Side-chain replacements in a minibinder against a bacterial glyoxalase-like domain-containing protein

The site on this bacterial glyoxalase-like domain-containing protein poses a mixed chemical problem. Aromatic and aliphatic side chains lie among acidic residues and stretches of loop backbone, so a binder has to cover nonpolar surface while leaving the polar groups with partners or access to water. The binder here is a helical miniprotein of 64 residues. All structures and effects on binding are computed, and are best read as plausible estimates rather than measurements.

Target sequence: MAKVIGLGGIFFKSTDPVALATWYKTHLEIPIENWGGAAFYHRDKPVPGYHIWTPFDHNTTYFAPTDKSFMVNFIVDNLAQALLQVTQGGGKQIGDIEDSEFGRFGWFIDPDGNKVELWQPSTTPPAN

Starting binder sequence: SIKDDLRARFRDFQELRHQLLLYFAAHGDSPEPLSEFPPDNSEEAFDRLLDFAEREILKRLARR

Predicted complex (target, then binder):
């Protein structure tokens, strides 16, 4: 019996992939390479855990106001600064920064109409 | 209480579980305990998940 052994990548449609990749490179320092996308290497992971794959119920409002069926979560080092860079780049912040024991969360709409969740994890050091 | 704060922040079960999974990932903790909380739209399931989240937060605060 065959099985899935890992999450290999995320691929999505864009009306202008080159412009969108450039926007993310410019305003969020996503490491866009010559092939047109970014690789986030396992050895450079910002948290000790894992990546999450999970469906939401189709009636969820968590992806509002977009009608897209997905939402990417990016980990950032400084949420407030990242949202400032997004808005200075013409992106649209959705709602206020939410702060809790889970870290800091913020949301924006990119130039291609995708809602993105930004997450600054808590700065608590790993248990030794 | 932590539970009351969480209830004020989240609209439903799915939103809370999403961020709780990220919280576990940030700590390098197994997500296996969430197997006790399959998707469920009921208010009772949401309340149980809020109780669980509060306990998990308190555990990690106590490790400091």

The starting binder meets the site mainly through its second helix. Each candidate is made from the best design so far, initially the starting sequence, and is compared with it.

Candidate 1. Should R11H, L20E and A26M be adopted together, the target is predicted to be held far more weakly. Beforehand, binder loop residue Arg11 hydrogen-bonds to target Thr61, while Leu20 and Ala26 of helix 2 rest against target Phe102 and Trp119, respectively. The variant cannot be placed reliably on the target. A carboxylate beside Phe102 is a plausible liability, but the three effects cannot be separated, and no replacement is kept.

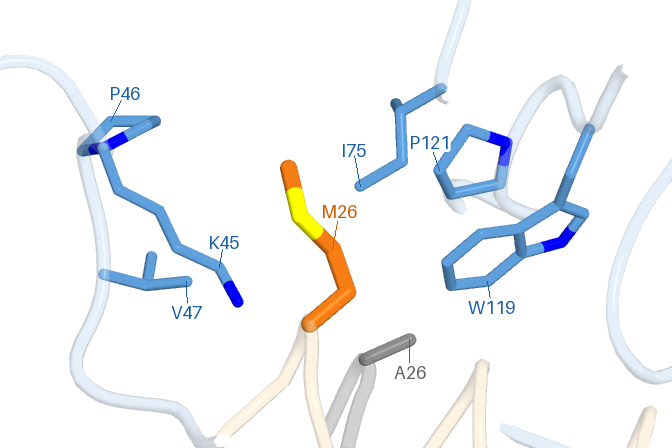
The A26M replacement, with the old side chain in gray, the new one in orange and target residues, including Val47, Trp119 and Pro121, in blue. Here and below, any dashes link polar atoms that lie close in one sampled model; the description keeps to bonds found in a majority of the models.

Candidate 2. The predicted effect of F24Y on target binding: probable impairment. Binder Phe24, in helix 2, only grazes target Tyr50, yet adding a hydroxyl leaves the binding arrangement uncertain. So marginal a contact does not explain the loss, and Phe24 stays.

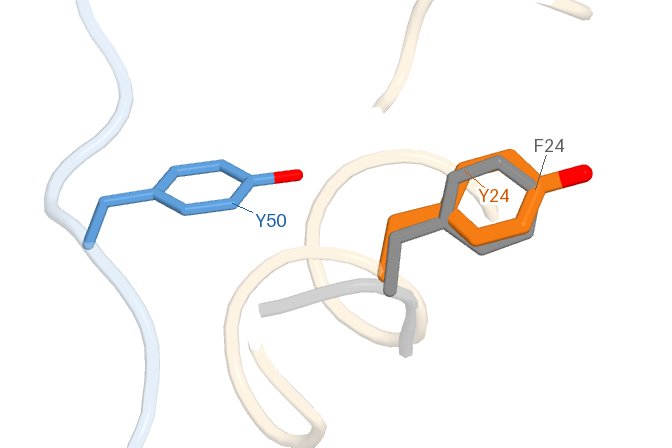
The F24Y replacement beside target Tyr50.

Candidate 3. Per the model, F10L probably enhances recognition of the target. Binder Phe10, in the loop between helices 1 and 2, lies against target Phe102, whereas leucine hardly reaches that ring. The smaller side chain may let neighbouring binder residues settle around Phe102, although the contacts do not establish this. F10L is carried forward.

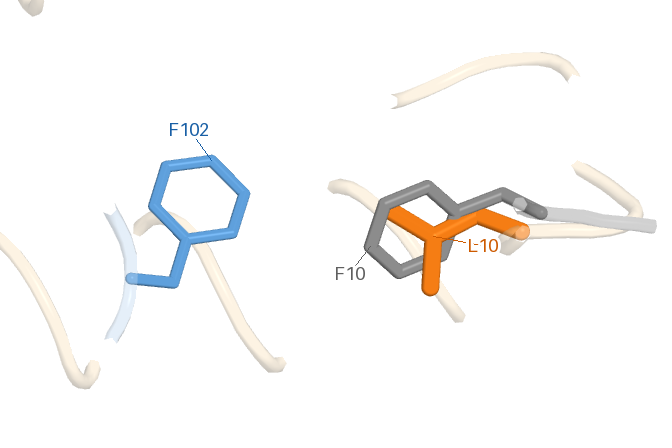
The F10L replacement beside target Phe102.

Candidate 4. After Q19R, the binder is expected to lose affinity relative to the best design so far. Binder Gln19, in helix 2, hydrogen-bonds to target Tyr62 and contacts Phe102 and Phe105. Arginine preserves all of this, reaches target Trp107 and forms a salt bridge with Glu98, while binder Leu21 gains a backbone hydrogen bond to target Tyr50. These gains do not account for the outcome; the cost of partly burying a charge may outweigh them. The candidate is set aside.

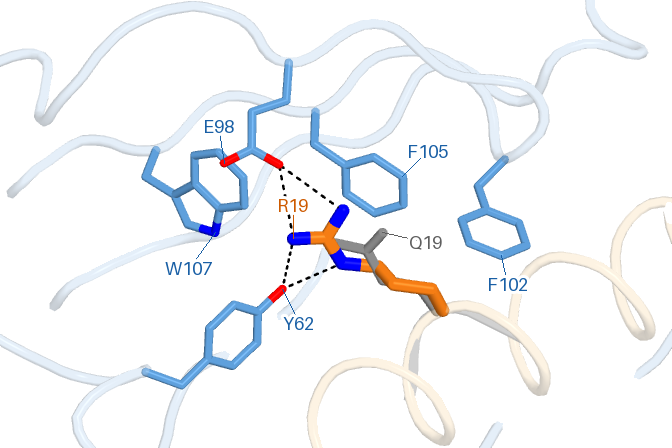
The Q19R replacement among target Tyr62, Glu98, Phe102, Phe105 and Trp107.

Candidate 5. The A26M variant probably binds the target worse, as modelled. Binder Ala26, late in helix 2, sits against target Trp119, and methionine extends this contact to Pro121 and Ser122. However, the hydrogen bonds from binder Arg11 to target Thr61 and between the backbones of binder Ala25 and target Gly49 disappear, suggesting that the longer side chain displaces the helix. Ala26 is retained.

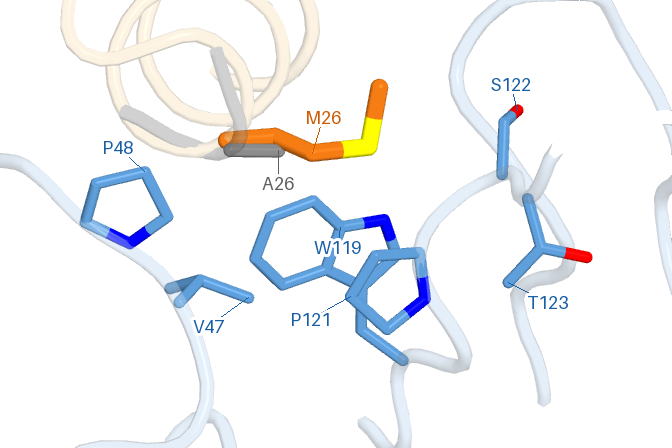
The A26M replacement near target Trp119, Pro121 and Ser122.

Candidate 6. Should H18N be adopted, the target is expected to be held far more weakly. Binder His18, in helix 2, lies against target Phe56 and Tyr62 and hydrogen-bonds to Glu117. Asparagine keeps only the Phe56 contact, and binder Gln19 loses its bond to target Tyr62, although binder Arg9 gains packing against target Asp99. The shorter amide apparently cannot both fill the aromatic corner and reach the carboxylate. His18 stays.

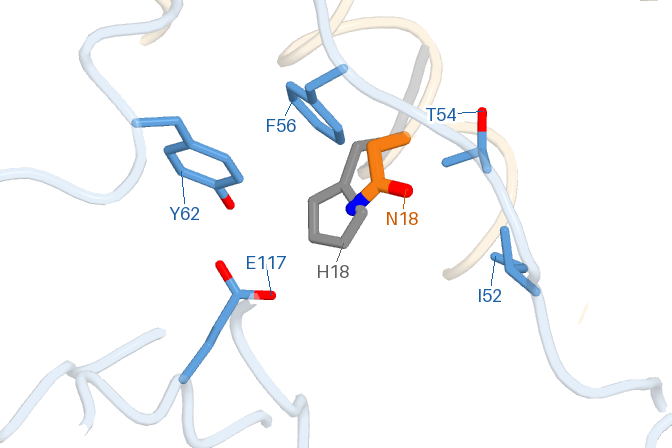
The H18N replacement among target Phe56, Tyr62 and Glu117.

Candidate 7. The computed effect of R17L on target binding: probable impairment, and a large one. Binder Arg17, in helix 2, merely brushes target Thr54 and Pro55, but with leucine no dependable complex emerges. These contacts offer little explanation; arginine may support the binder's own fold or complement the site's negative charge. It is retained.

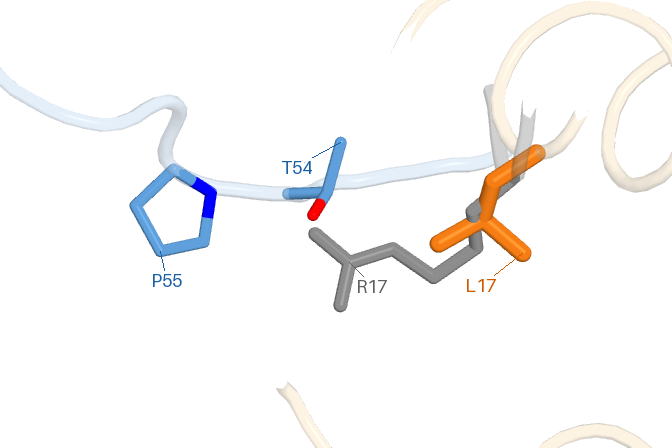
The R17L replacement near target Thr54 and Pro55.

Candidate 8. Per the model, combining L6F, R11Y and F24Y probably impairs recognition of the target. Binder position 6, in helix 1, still contacts target Phe102, and position 24 still skims target Tyr50. At binder position 11, a hydrogen bond to target Thr61 gives way to a glancing contact. That loss may contribute, as may F24Y, which is unfavorable alone in candidate 2. All three are dropped.

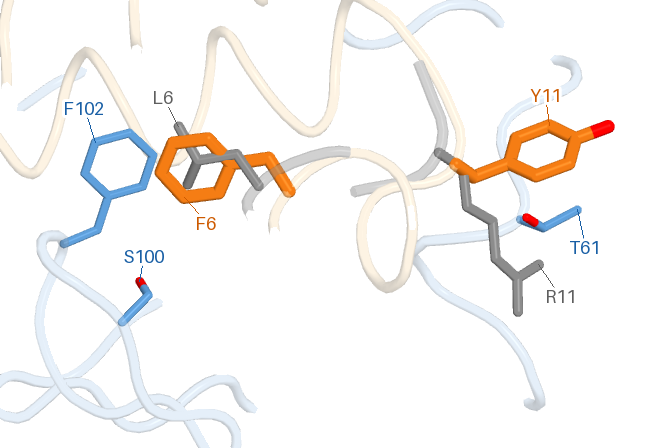
The L6F and R11Y replacements with target Thr61, Ser100 and Phe102.

Candidate 9. After L22I, the binder is predicted to show a large loss in affinity relative to the best design so far. Binder Leu22 projects from helix 2 into a hydrophobic patch formed by target Ile52, Phe105 and Trp119. With isoleucine, the binder has no well-defined placement. Because the two side chains are isomers, shape is the likely cause: branching next to the backbone may suit neither the patch nor the helix. Leu22 stays.

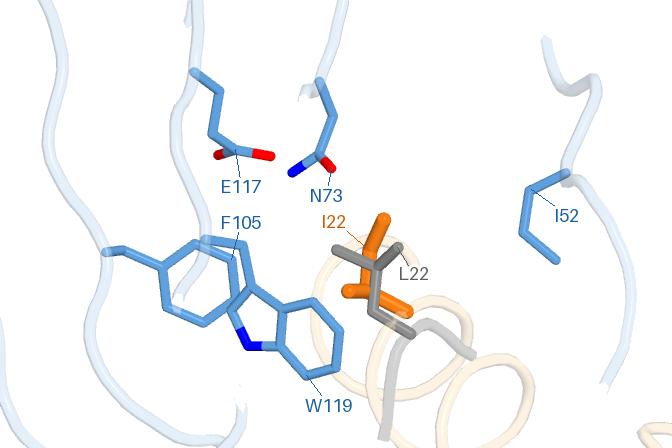
The L22I replacement among target Ile52, Phe105 and Trp119.

Candidate 10. The L22F variant is computed to bind the target worse. Phenylalanine maintains leucine's contacts and also reaches target Asn73. Binder Leu21 gains a backbone hydrogen bond to target Tyr50, but binder Asp29 loses one, and binder Gln19 no longer bonds to target Tyr62. The larger ring seems to fit only by disturbing its surroundings, and it is not kept.

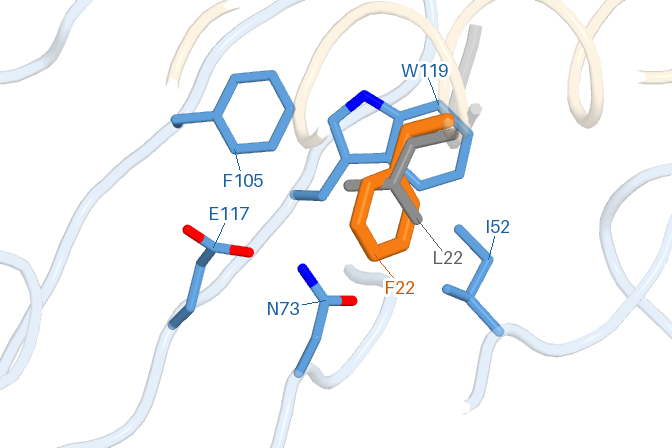
The L22F replacement among target Ile52, Asn73, Phe105 and Trp119.

Candidate 11. Should A25L be adopted, the target is predicted to be held about equally tightly. Binder Ala25, in helix 2, touches target Tyr50 and shares a backbone-to-backbone hydrogen bond with Gly49. Leucine trades that bond for one from its backbone to Tyr50 and adds contacts with target Val47 and Trp119, while binder Arg17 bonds to the backbone of target Pro55. Gains and losses appear to cancel, and the best design so far is unchanged.

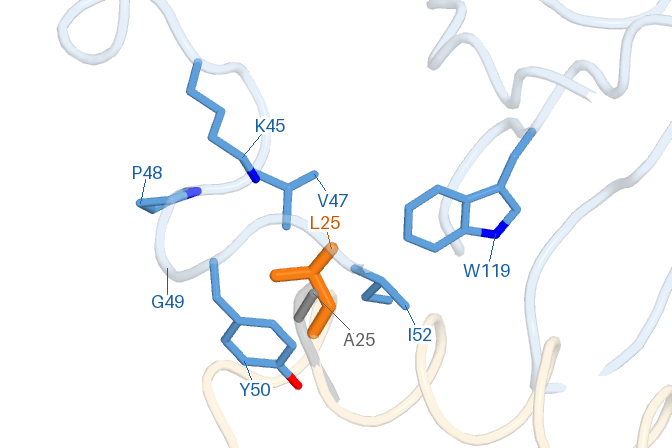
The A25L replacement near target Val47, Gly49, Tyr50 and Trp119.

Candidate 12. The modelled effect of I57H on target binding: probable severe impairment. Binder Ile57, in helix 4, lies against target Glu101 and Phe102, whereas histidine contacts only Glu101. Binder Leu16 and Gln19 also part from Phe102, and Gln19 loses its bond to target Tyr62. Although binder Ala53 now touches Phe102, the polar imidazole appears to loosen the hydrophobic cluster around that ring. Ile57 is retained.

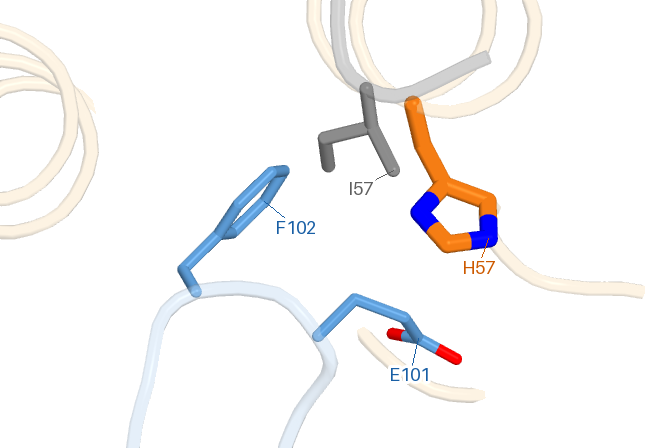
The I57H replacement beside target Glu101 and Phe102.

Candidate 13. Per the model, A25S probably enhances recognition of the target. Serine preserves alanine's backbone hydrogen bond with target Gly49 and its packing against Tyr50. It adds hydrogen bonds from its own backbone to Tyr50 and from its hydroxyl to the Tyr50 backbone. A small polar side chain seems able to satisfy this target loop without crowding it. A25S is carried forward with F10L.

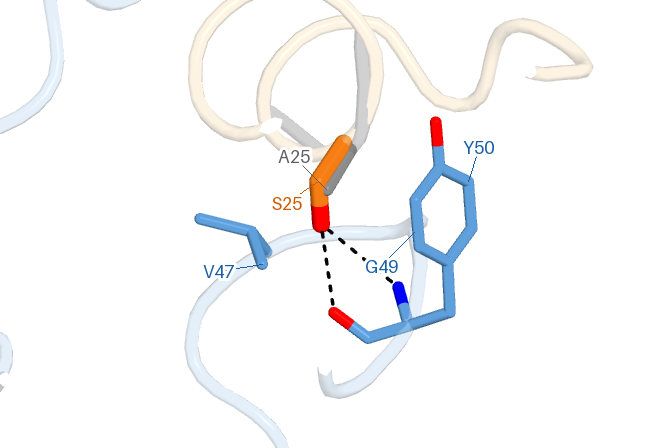
The A25S replacement beside target Val47, Gly49 and Tyr50.

Candidate 14. After E15W, the binder is expected to show lower affinity than the best design so far. Binder Glu15, in helix 2, rests against target Tyr62, and tryptophan finds no further partner despite its size. Farther along the helix, binder Ala26 gains a backbone hydrogen bond to target Thr123, which binder His27 also now touches. The contacts leave the loss unexplained, and Glu15 stays.

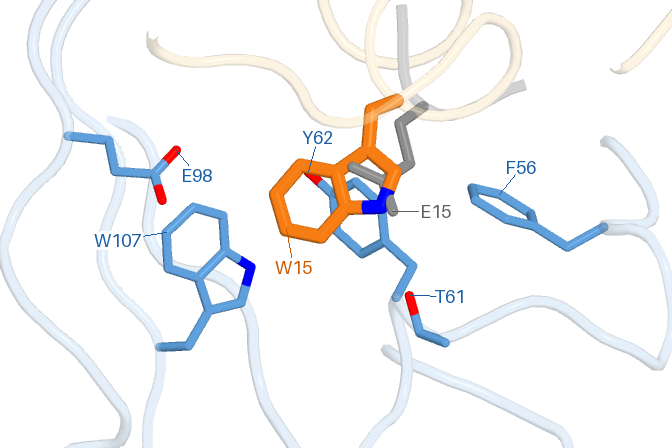
The E15W replacement near target Thr61, Tyr62 and Trp107.

Candidate 15. The variant carrying R9K, Q19R and L61R is predicted to bind the target better. In helix 1, binder Arg9 has a salt bridge to target Glu98 and a hydrogen bond to Ser100; lysine simply lies against both. Binder Arg19 now pairs with Glu98 while preserving glutamine's aromatic contacts and bond to target Tyr62. In helix 4, binder Arg61 adds a salt bridge to target Glu101, which leucine only touches. A backbone hydrogen bond to target Tyr50 also passes from binder Asp29 to Leu21. Since Q19R alone is unfavorable in candidate 4, it may help only once Arg9 releases Glu98, or the other replacements may offset its cost. None can be credited individually, and all three are carried forward.

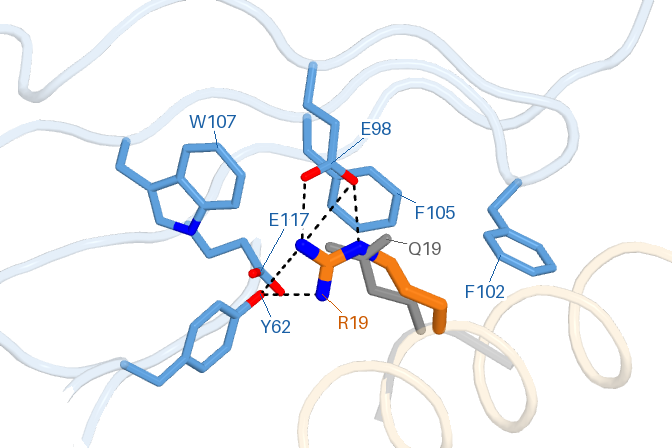
The Q19R replacement with target Tyr62, Glu98, Phe102 and Phe105.

Candidate 16. Should L22M be adopted, the target is expected to be held more weakly. Methionine meets the same target residues as binder Leu22, namely Ile52, Phe105 and Trp119, so the contacts alone do not distinguish them. Its more flexible chain may fill the patch less snugly or cost more to immobilize. Leu22 is retained.

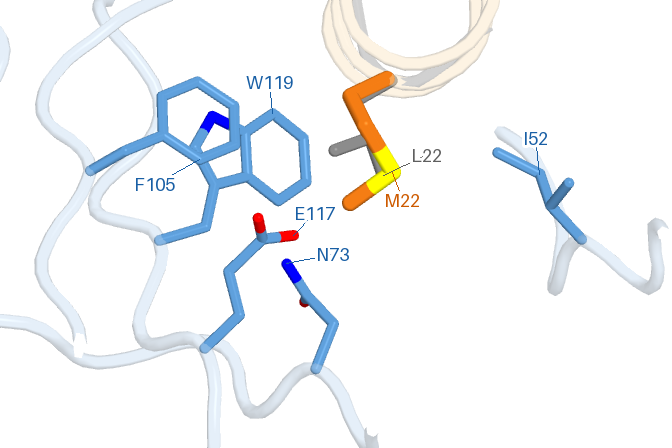
The L22M replacement among target Ile52, Phe105 and Trp119.

Candidate 17. The predicted effect of Y23Q on target binding: probable impairment. Binder Tyr23, in helix 2, covers target Glu101 and Phe102, but glutamine reaches only Phe102. Binder Ile57 also loses contact with Phe102, and the backbone bond to target Tyr50 reverts from binder Leu21 to Asp29. The broad tyrosine ring plausibly helps hold this target loop against helices 2 and 4. Tyr23 stays.

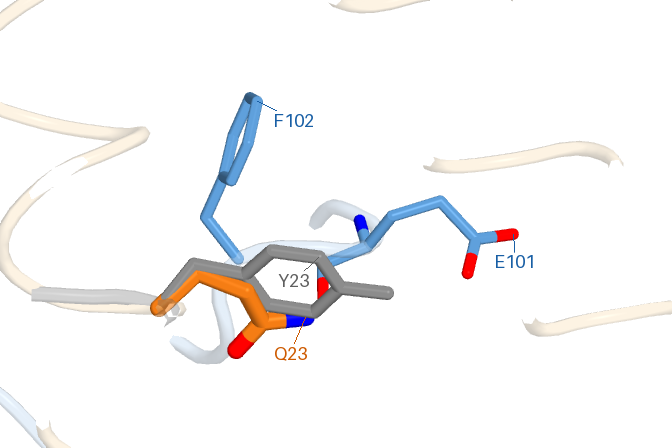
The Y23Q replacement beside target Glu101 and Phe102.

Candidate 18. Per the model, S25F probably impairs recognition of the target severely. Phenylalanine contacts target Gly49, Tyr50, Ile75 and Trp119, and its backbone still bonds to Tyr50. It forfeits both the hydroxyl bond of binder Ser25 and the backbone pairing with target Gly49. Leucine also loses the Gly49 bond yet matches alanine, so the rigid bulk of the ring is likely part of the penalty. Ser25 is retained.

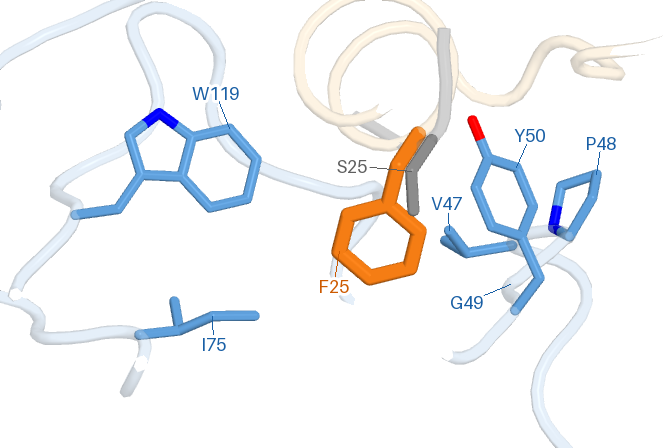
The S25F replacement among target Gly49, Tyr50, Ile75 and Trp119.

The best design overall is candidate 15, which carries R9K, F10L, Q19R, A25S and L61R. It is predicted to bind far better than the starting design, and its interface is modelled with confidence.

Final binder sequence: SIKDDLRAKLRDFQELRHRLLLYFSAHGDSPEPLSEFPPDNSEEAFDRLLDFAEREILKRRARR

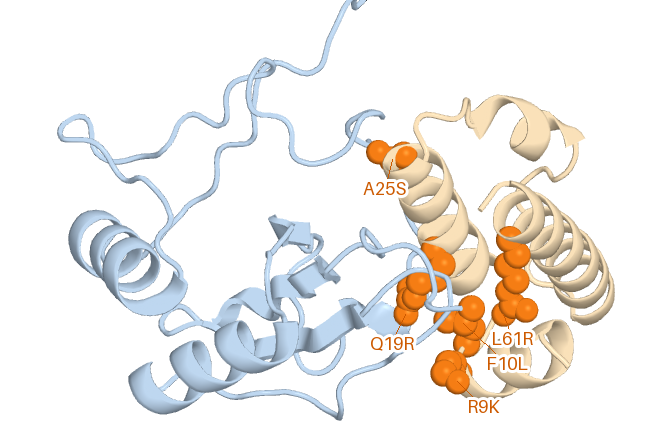
The final complex, with the target in pale blue, the binder in pale orange and side chains that differ from the start as orange spheres.

The predictions favor a binder whose second helix matches the site closely in shape. Binder position 18 is best served by histidine, which spans target Phe56, Tyr62 and Glu117. Position 22 favors leucine over isoleucine, phenylalanine or methionine against target Ile52, Phe105 and Trp119. Target Phe102 is surrounded by binder Leu6, Leu16, Leu20, Tyr23 and Ile57, a cluster best kept largely nonpolar, with leucine preferred to phenylalanine at nearby position 10. Small residues are favored late in helix 2: serine at 25 to bond with the target's Gly49–Tyr50 backbone, and alanine at 26 against target Trp119.

Around this core, the predictions favor arginines at binder positions 19 and 61 facing target Glu98 and Glu101, together with lysine at 9, an arrangement supported only as a set. They also favor keeping binder Glu15, Arg17 and Phe24, although their direct contacts are modest, and the hydrogen bond from binder Arg11 to target Thr61 may be worth preserving. They disfavor polar replacements in the cluster around target Phe102, a phenyl ring at binder position 25 and a long side chain at 26. Added contacts alone are a poor guide here, especially when they displace existing hydrogen bonds.